Biochemist: The target is a guanylate cyclase domain-containing protein from a Chloroflexota bacterium.

Target sequence: MTAFETDIARLTVPEDPPPLLAEDCPTCGAGLPEGSRFCNQCGRALGTTLAGAPGDVVTILFADLEGWTSFASGVGHEEVREVILGFHALVREQVGRHGGFEVKQMGDGFMIAFANPTRAVACAADIQRSMSAQYVPPGTRLVRVCVGINSGDAIREGDDFFGHTVNVASRIAGRADGGQVLVSEVTRVLAGHVEGARFVDIGRRRLRGLSGRIRLFEVVWED

Starting minibinder: MRHERELRRIRRRFLNGEMTPEEVKEWLKNFLKDVRDDKSITEFERGRARVFAGNVFHLVQEREQ

Folding the sequences together gives this model.
Amino acid sequence: MTAFETDIARLTVPEDPPPLLAEDCPTCGAGLPEGSRFCNQCGRALGTTLAGAPGDVVTILFADLEGWTSFASGVGHEEVREVILGFHALVREQVGRHGGFEVKQMGDGFMIAFANPTRAVACAADIQRSMSAQYVPPGTRLVRVCVGINSGDAIREGDDFFGHTVNVASRIAGRADGGQVLVSEVTRVLAGHVEGARFVDIGRRRLRGLSGRIRLFEVVWED
Amino acid sequence: MRHERELRRIRRRFLNGEMTPEEVKEWLKNFLKDVRDDKSITEFERGRARVFAGNVFHLVQEREQ
Repeated sequence: MTAFETDIARLTVPEDPPPLLAEDCPTCGAGLPEGSRFCNQCGRALGTTLAGAPGDVVTILFADLEGWTSFASGVGHEEVREVILGFHALVREQVGRHGGFEVKQMGDGFMIAFANPTRAVACAADIQRSMSAQYVPPGTRLVRVCVGINSGDAIREGDDFFGHTVNVASRIAGRADGGQVLVSEVTRVLAGHVEGARFVDIGRRRLRGLSGRIRLFEVVWED
Repeated sequence: MRHERELRRIRRRFLNGEMTPEEVKEWLKNFLKDVRDDKSITEFERGRARVFAGNVFHLVQEREQ
């Protein structure tokens, strides 16, 4: 759990008034007007701004390591653990910088929620950049991450999110190859322009366990 | 910085035939211990070093085939 999720009672802060001075954004350092729900410079969601009400739009990001079982079979357990810890640190750094909320860790992967879909896409791109090597021989297998993103209504219960939006995000991530970021059309539209990234329409695709097809976009994060 | 540079150097030496797979694996084990214990780097820098060490493990496994 994150501190502000376990702090529903703390979100109803004991009746002492907050300090008179505006707080700085914990992600980018920008000064924040009192009562801000989001940082107007970087888009980070601020403490009391995550909606718990039905019907609120949320953006869900899943990040998973590609081919982890194959990697683990050829490396000692201690070394495997060190690599996993590295992956976790890289993801958490970007989640913090982009104002995401770590909903839960699932095995070696993550479910992250964002109020701002532009930040979710930027976060995914920066995760991939953090994982990328500057030079590798052709055909070299890398430690790579698969990312899927979807936006829509979700039901928030405590520190978790449920419903169709979440399931679709998970299935999008399951379709992504290592190094790939896939987003739904809804996320593409809501995200708009994302600095350092561009979207490529990859057509309608069937997702495992879901009926019908949905239009997906690949986020190209390489220059 | 230093850790990522060391990894690039070891990768280069391996690709040039200067080290055996076994030598690189042993070096990587010690490298990961040094990275774990290095108090002069950020957690982000530690994370990158750890992941890139994984990439070198992959490279060695592939060339053993």

Structural biologist: All the structures and binding outcomes we discuss are computed predictions, not measurements.

Biochemist: The first trial gives the binder alanine in place of Arg50 and lysine in place of Phe57. Is that an improvement or a regression?

Structural biologist: A large predicted regression. On the binder's third helix, Arg50 forms a salt bridge with target Glu82 and lies against Leu85 and Gly86, while binder Phe57 meets target Phe71, Val75 and Glu79. The variant has no reliable bound arrangement. Losing the charge pair or putting a charge on a partly hydrophobic patch could each be responsible.

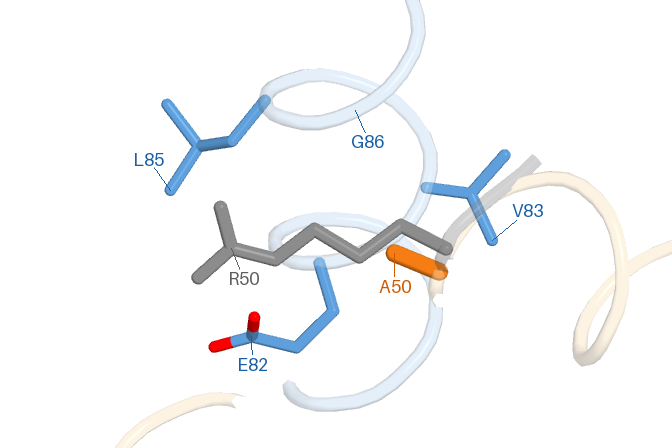
Alanine in place of binder Arg50, with the old side chain gray, the new one orange, and target Glu82, Val83, Leu85 and Gly86 blue. These views use one predicted model apiece and draw its polar contacts as dashes; the text goes by what most predictions agree on, which may be fewer bonds.

Biochemist: Does leucine in place of Glu62 hurt binding?

Structural biologist: Yes, predicted binding suffers badly. Near the end of the binder's third helix, Glu62 rests against target Arg141 and hydrogen-bonds to its backbone. With leucine, the binder cannot be placed with confidence, perhaps because a hydrocarbon side chain offers neither hydrogen bonding nor a complementary charge.

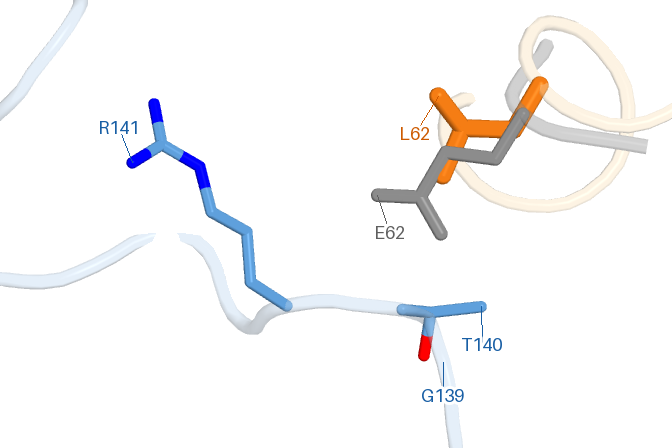
Leucine in place of binder Glu62, near target Gly139, Thr140 and Arg141.

Biochemist: Explain what threonine in place of Arg50 does to binding.

Structural biologist: It severely impairs modelled binding, leaving the binder's position uncertain. Threonine is short and neutral, so it presumably cannot replace arginine's salt bridge to target Glu82 or its reach along Leu85 and Gly86.

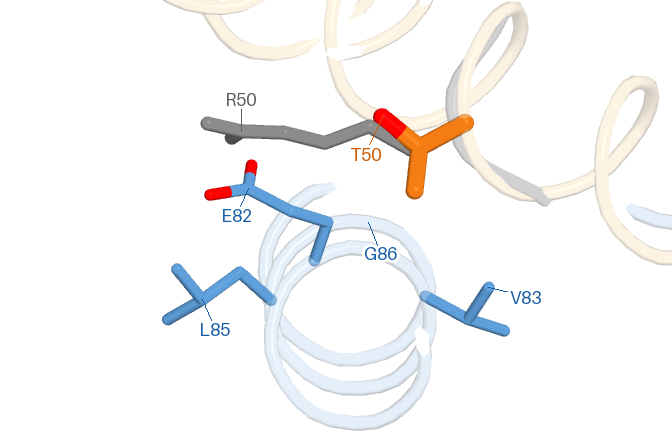
Threonine in place of binder Arg50, overlaid on the parent's pose beside target Glu82, Leu85 and Gly86.

Biochemist: Is aspartate in place of Glu62 expected to enhance or reduce affinity?

Structural biologist: It is expected to enhance it, and this variant becomes the parent sequence for the next swap. Binder Asp62 forms a salt bridge with target Arg141, replacing glutamate's backbone hydrogen bond. Binder His58 and Gln61 also gain hydrogen bonds to Arg141, and Gln61 gains one to the backbone of target Phe71. The shorter acid may hold that arginine where neighboring binder residues can engage it too.

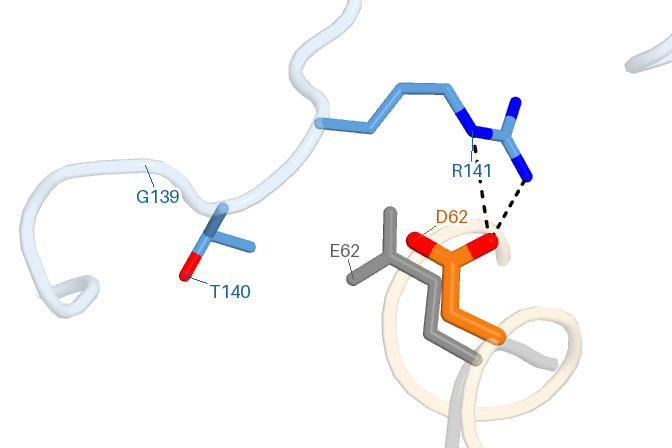
Aspartate in place of binder Glu62, near target Gly139, Thr140 and Arg141.

Biochemist: If we introduce tyrosine in place of Phe57, should the binder improve?

Structural biologist: No, expect a steep decline, with no dependable model of the complex. Tyrosine adds only a hydroxyl to the ring that sits against target Phe71, Val75 and Glu79. That site may lack the room or a suitable hydrogen-bond partner for it.

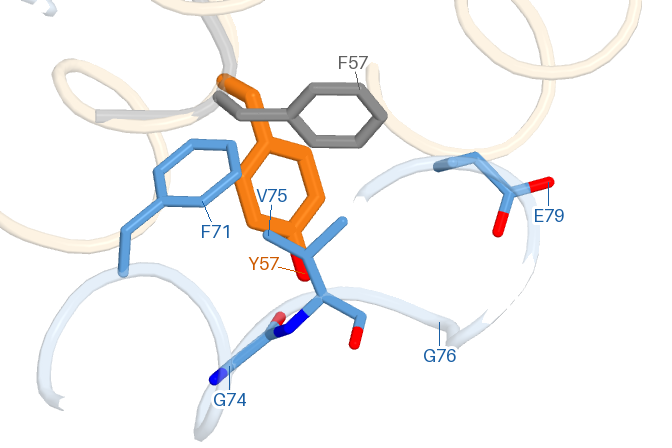
Tyrosine in place of binder Phe57, overlaid on the parent's pose beside target Phe71, Val75 and Glu79.

Biochemist: Might the variant with tyrosine in place of Phe52 bind more poorly?

Structural biologist: Yes, poorer binding is expected. Phe52, on the binder's third helix, lies against target Ser132 and Ala133. Tyrosine keeps the Ala133 contact but trades packing against Ser132 for a hydrogen bond to its backbone. That bond may not repay the cost of stripping water from the hydroxyl, and a new contact between binder Arg8 and target Gln134 does not rescue the swap.

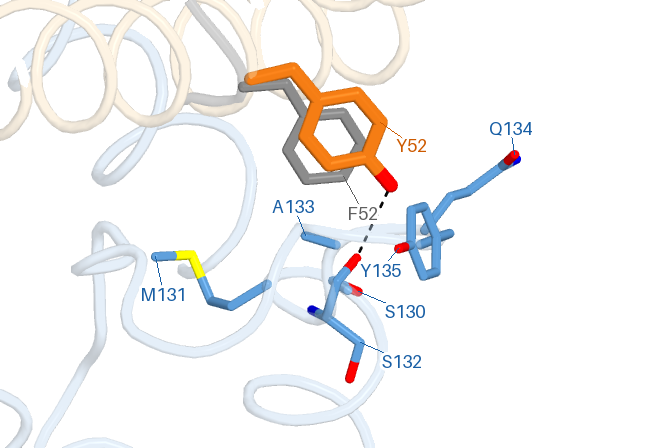
Tyrosine in place of binder Phe52, alongside the target stretch from Ser130 to Tyr135.

Biochemist: Is threonine in place of Val56 an improvement or a regression over the parent sequence?

Structural biologist: A predicted improvement, so it is carried forward with Asp62. Neither residue at this third-helix position touches the target consistently, so direct contacts don't explain the gain. Elsewhere, binder Leu15 and Leu59 pick up contacts with target Pro137, and binder His58 gains a hydrogen bond to the backbone of target Arg141 while leaving Val143. Binder Arg11 loses its hydrogen bond to the backbone of target Tyr135. The helices may be settling a little differently.

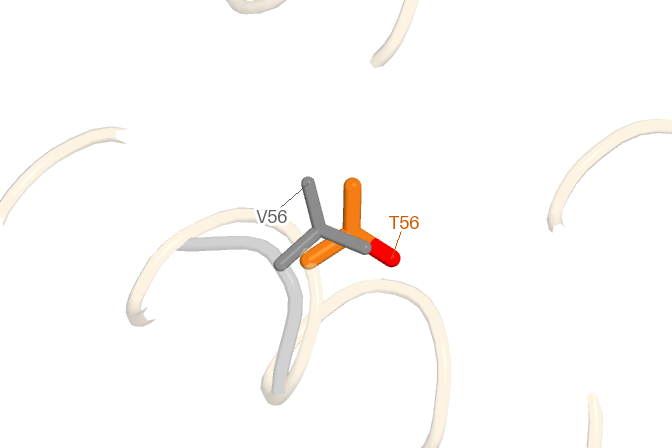
Threonine in place of binder Val56, with no target residue near enough to draw.

Biochemist: The next trial combines phenylalanine in place of Arg8 with glutamine in place of Lys29. Does that hurt binding?

Structural biologist: Yes, it is predicted to hurt a great deal. Position 8, on the binder's first helix, still meets target Tyr135, and position 29, on the second, still meets target Glu79, but binder Gln61 loses its hydrogen bond to target Arg141. Removing a positive charge beside Glu79 may matter, though this trial cannot separate the two swaps.

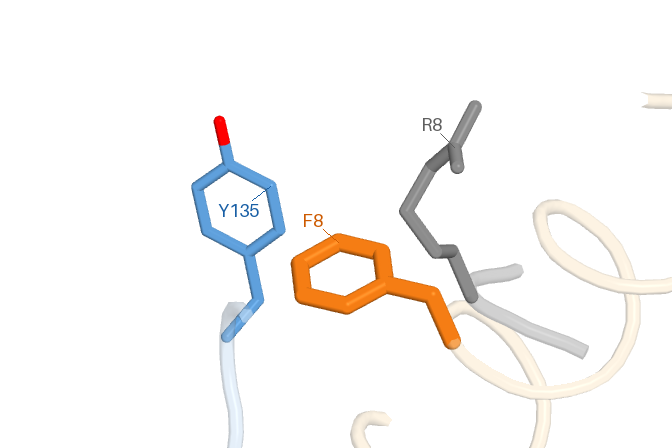
Phenylalanine in place of binder Arg8, beside target Tyr135.

Biochemist: Explain what glutamine in place of Asn30 and leucine in place of Gln61 do together.

Structural biologist: They enhance predicted binding, and both join the parent sequence. Position 30, on the binder's second helix, has no lasting target contact before or after. On the third, Leu61 stays against target Gly74 but gives up glutamine's hydrogen bonds to that residue's backbone and to target Arg141. Binder His58 also loses a hydrogen bond to Arg141 but returns to target Val143, and binder Arg11 recovers its bond to the backbone of target Tyr135. Nonpolar packing may be enough beside Gly74, but neither swap can take the credit alone.

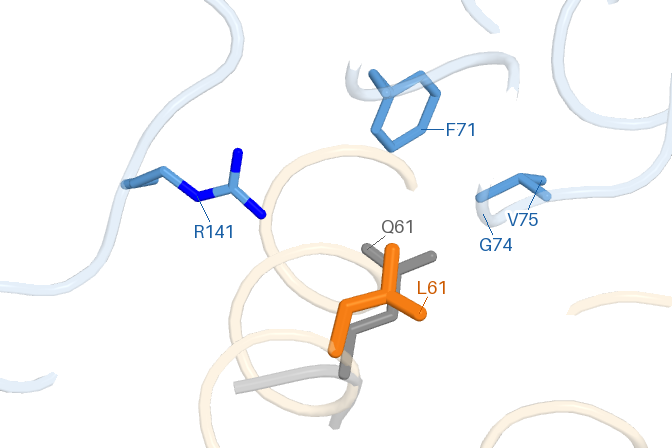
Leucine in place of binder Gln61, near target Phe71, Gly74, Val75 and Arg141.

Biochemist: Should asparagine in place of Arg36, with leucine in place of Glu43, raise or lower affinity?

Structural biologist: The pair is expected to lower it sharply, and no trustworthy binding mode emerges. In the parent, Arg36 on the second helix forms a salt bridge with target Glu78, whereas binder Glu43 only grazes target Ala89. Losing the salt bridge is a plausible cause, although neither swap is tested alone.

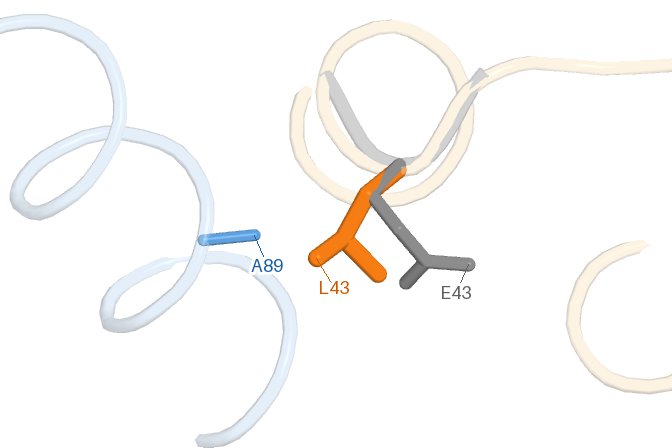
Leucine in place of binder Glu43, overlaid on the parent's pose beside target Ala89.

Biochemist: With tyrosine in place of Leu15 and isoleucine in place of Leu59, should we expect an improvement?

Structural biologist: No, expect a large decline. The two binder leucines, on the first and third helices, both touch target Pro137. Tyr15 keeps that contact, but Ile59 loses it and retains only target Thr140. Binder Arg11 also parts from target Val136, and binder His58 from target Val143. The larger ring, the altered branching or both may spoil the fit against this target loop.

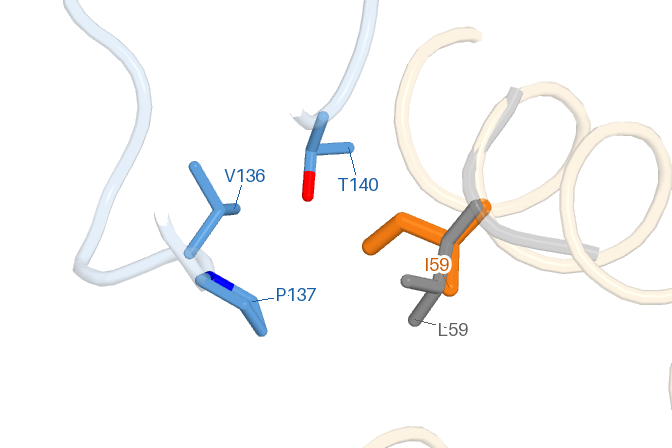
Isoleucine in place of binder Leu59, near target Val136, Pro137 and Thr140.

Biochemist: Might arginine in place of Asp62 make binding poorer?

Structural biologist: Yes, much poorer binding is expected. The salt bridge to target Arg141 disappears, and binder Arg62 finds no stable partner on the target. Here too, binder Arg11 and His58 lose target Val136 and Val143, respectively. Repulsion between the arginines at binder position 62 and target position 141 is a likely cause. Together with the leucine trial, this suggests the position needs an acid.

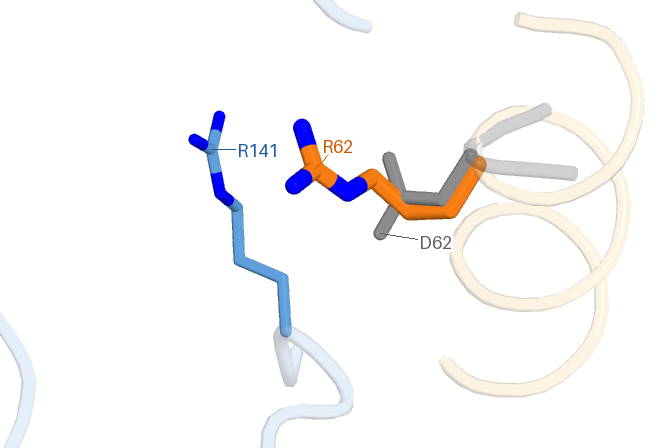
Arginine in place of binder Asp62, with target Arg141.

Biochemist: Is alanine in place of Arg8 an improvement or a regression?

Structural biologist: Neither; it is predicted to perform about on par, and the parent sequence keeps Arg8. Alanine gives up the contact with target Tyr135, and binder Leu59 slips off target Pro137, so neither contact seems essential by itself. The earlier decline with binder Phe8 and Gln29 therefore probably reflects something other than simply losing Arg8.

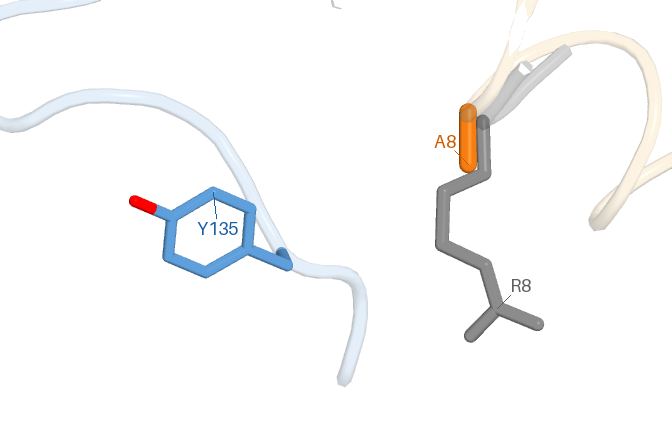
Alanine in place of binder Arg8, with target Tyr135.

Biochemist: Does threonine in place of Arg50 hurt binding in the current parent sequence?

Structural biologist: Yes, computed binding again falls steeply, and the binder has no well-defined placement. The swaps adopted since the earlier trial apparently cannot make up for arginine's charge pairing and packing around target Glu82.

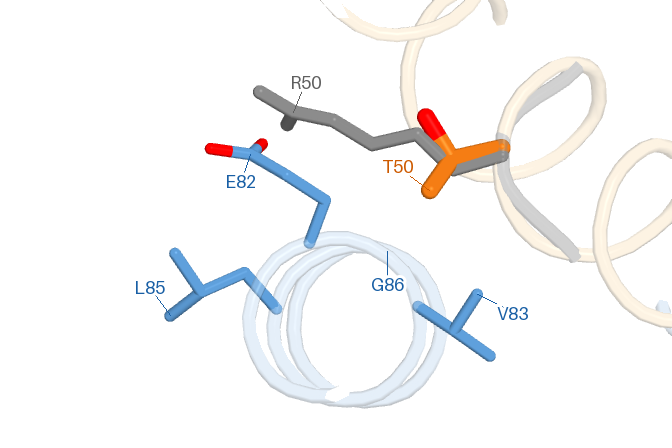
Threonine in place of binder Arg50, overlaid on the parent's pose beside target Glu82, Leu85 and Gly86.

Biochemist: Explain what glutamate in place of Arg50 does to binding.

Structural biologist: It greatly impairs predicted binding, and the complex cannot be modelled reliably. Glutamate would put a negative charge beside target Glu82. Since neutral threonine also fares badly, the loss of arginine's charge and reach may be enough, with repulsion an added burden.

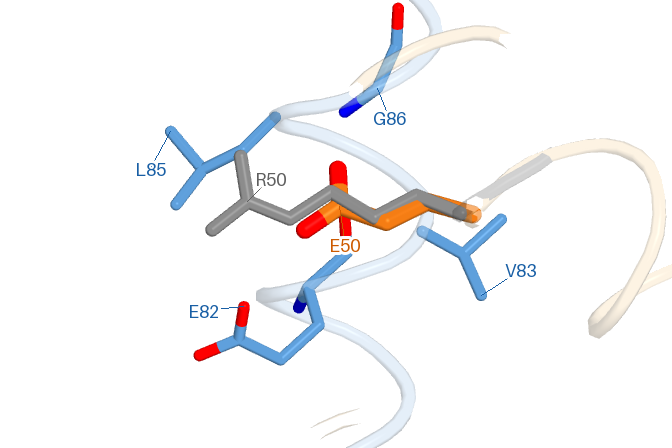
Glutamate in place of binder Arg50, overlaid on the parent's pose beside target Glu82, Leu85 and Gly86.

Biochemist: Which design comes out best overall?

Structural biologist: The one with glutamine in place of Asn30, threonine in place of Val56, leucine in place of Gln61 and aspartate in place of Glu62. It is predicted to bind far better than the starting design, with a confidently modelled interface.

Final sequence: MRHERELRRIRRRFLNGEMTPEEVKEWLKQFLKDVRDDKSITEFERGRARVFAGNTFHLVLDREQ

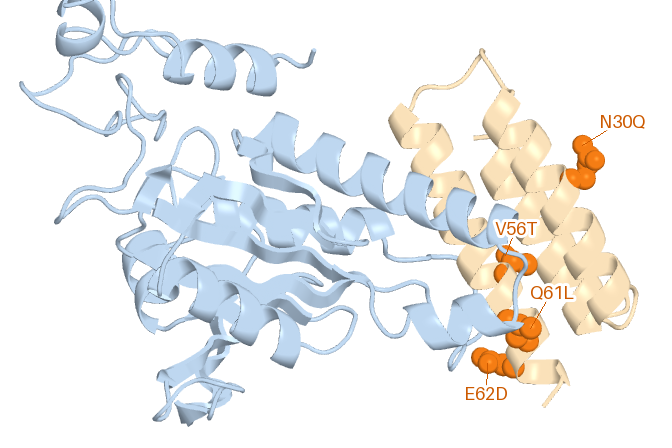
The final complex, with the target pale blue, the binder pale orange, and side chains that differ from the start as orange spheres.

Biochemist: So what does this target want from a binder?

Structural biologist: The predictions favor an interface carried by the binder's third helix, with complementary charges at two sites: Arg50 for target Glu82, and an acid at position 62, preferably aspartate, for target Arg141. They prefer phenylalanine to tyrosine at binder positions 52 and 57. Binder Phe44, Arg48, Val51, Asn55 and His58 supply further packing and hydrogen bonds to the target's backbone, though no trial varies them.

Threonine is favored at binder position 56, apparently indirectly, and Leu61 and Gln30 are favored as a pair. Combined swaps suggest, less firmly, keeping binder Lys29 and Arg36 positive beside target Glu79 and Glu78, and keeping binder Leu15 and Leu59 against the target's Pro137 loop. Binder position 8 tolerates alanine.

The predictions argue against removing or reversing the charge at binder position 50 or 62, and against adding a hydroxyl to the ring at 52 or 57, even where it makes a new hydrogen bond.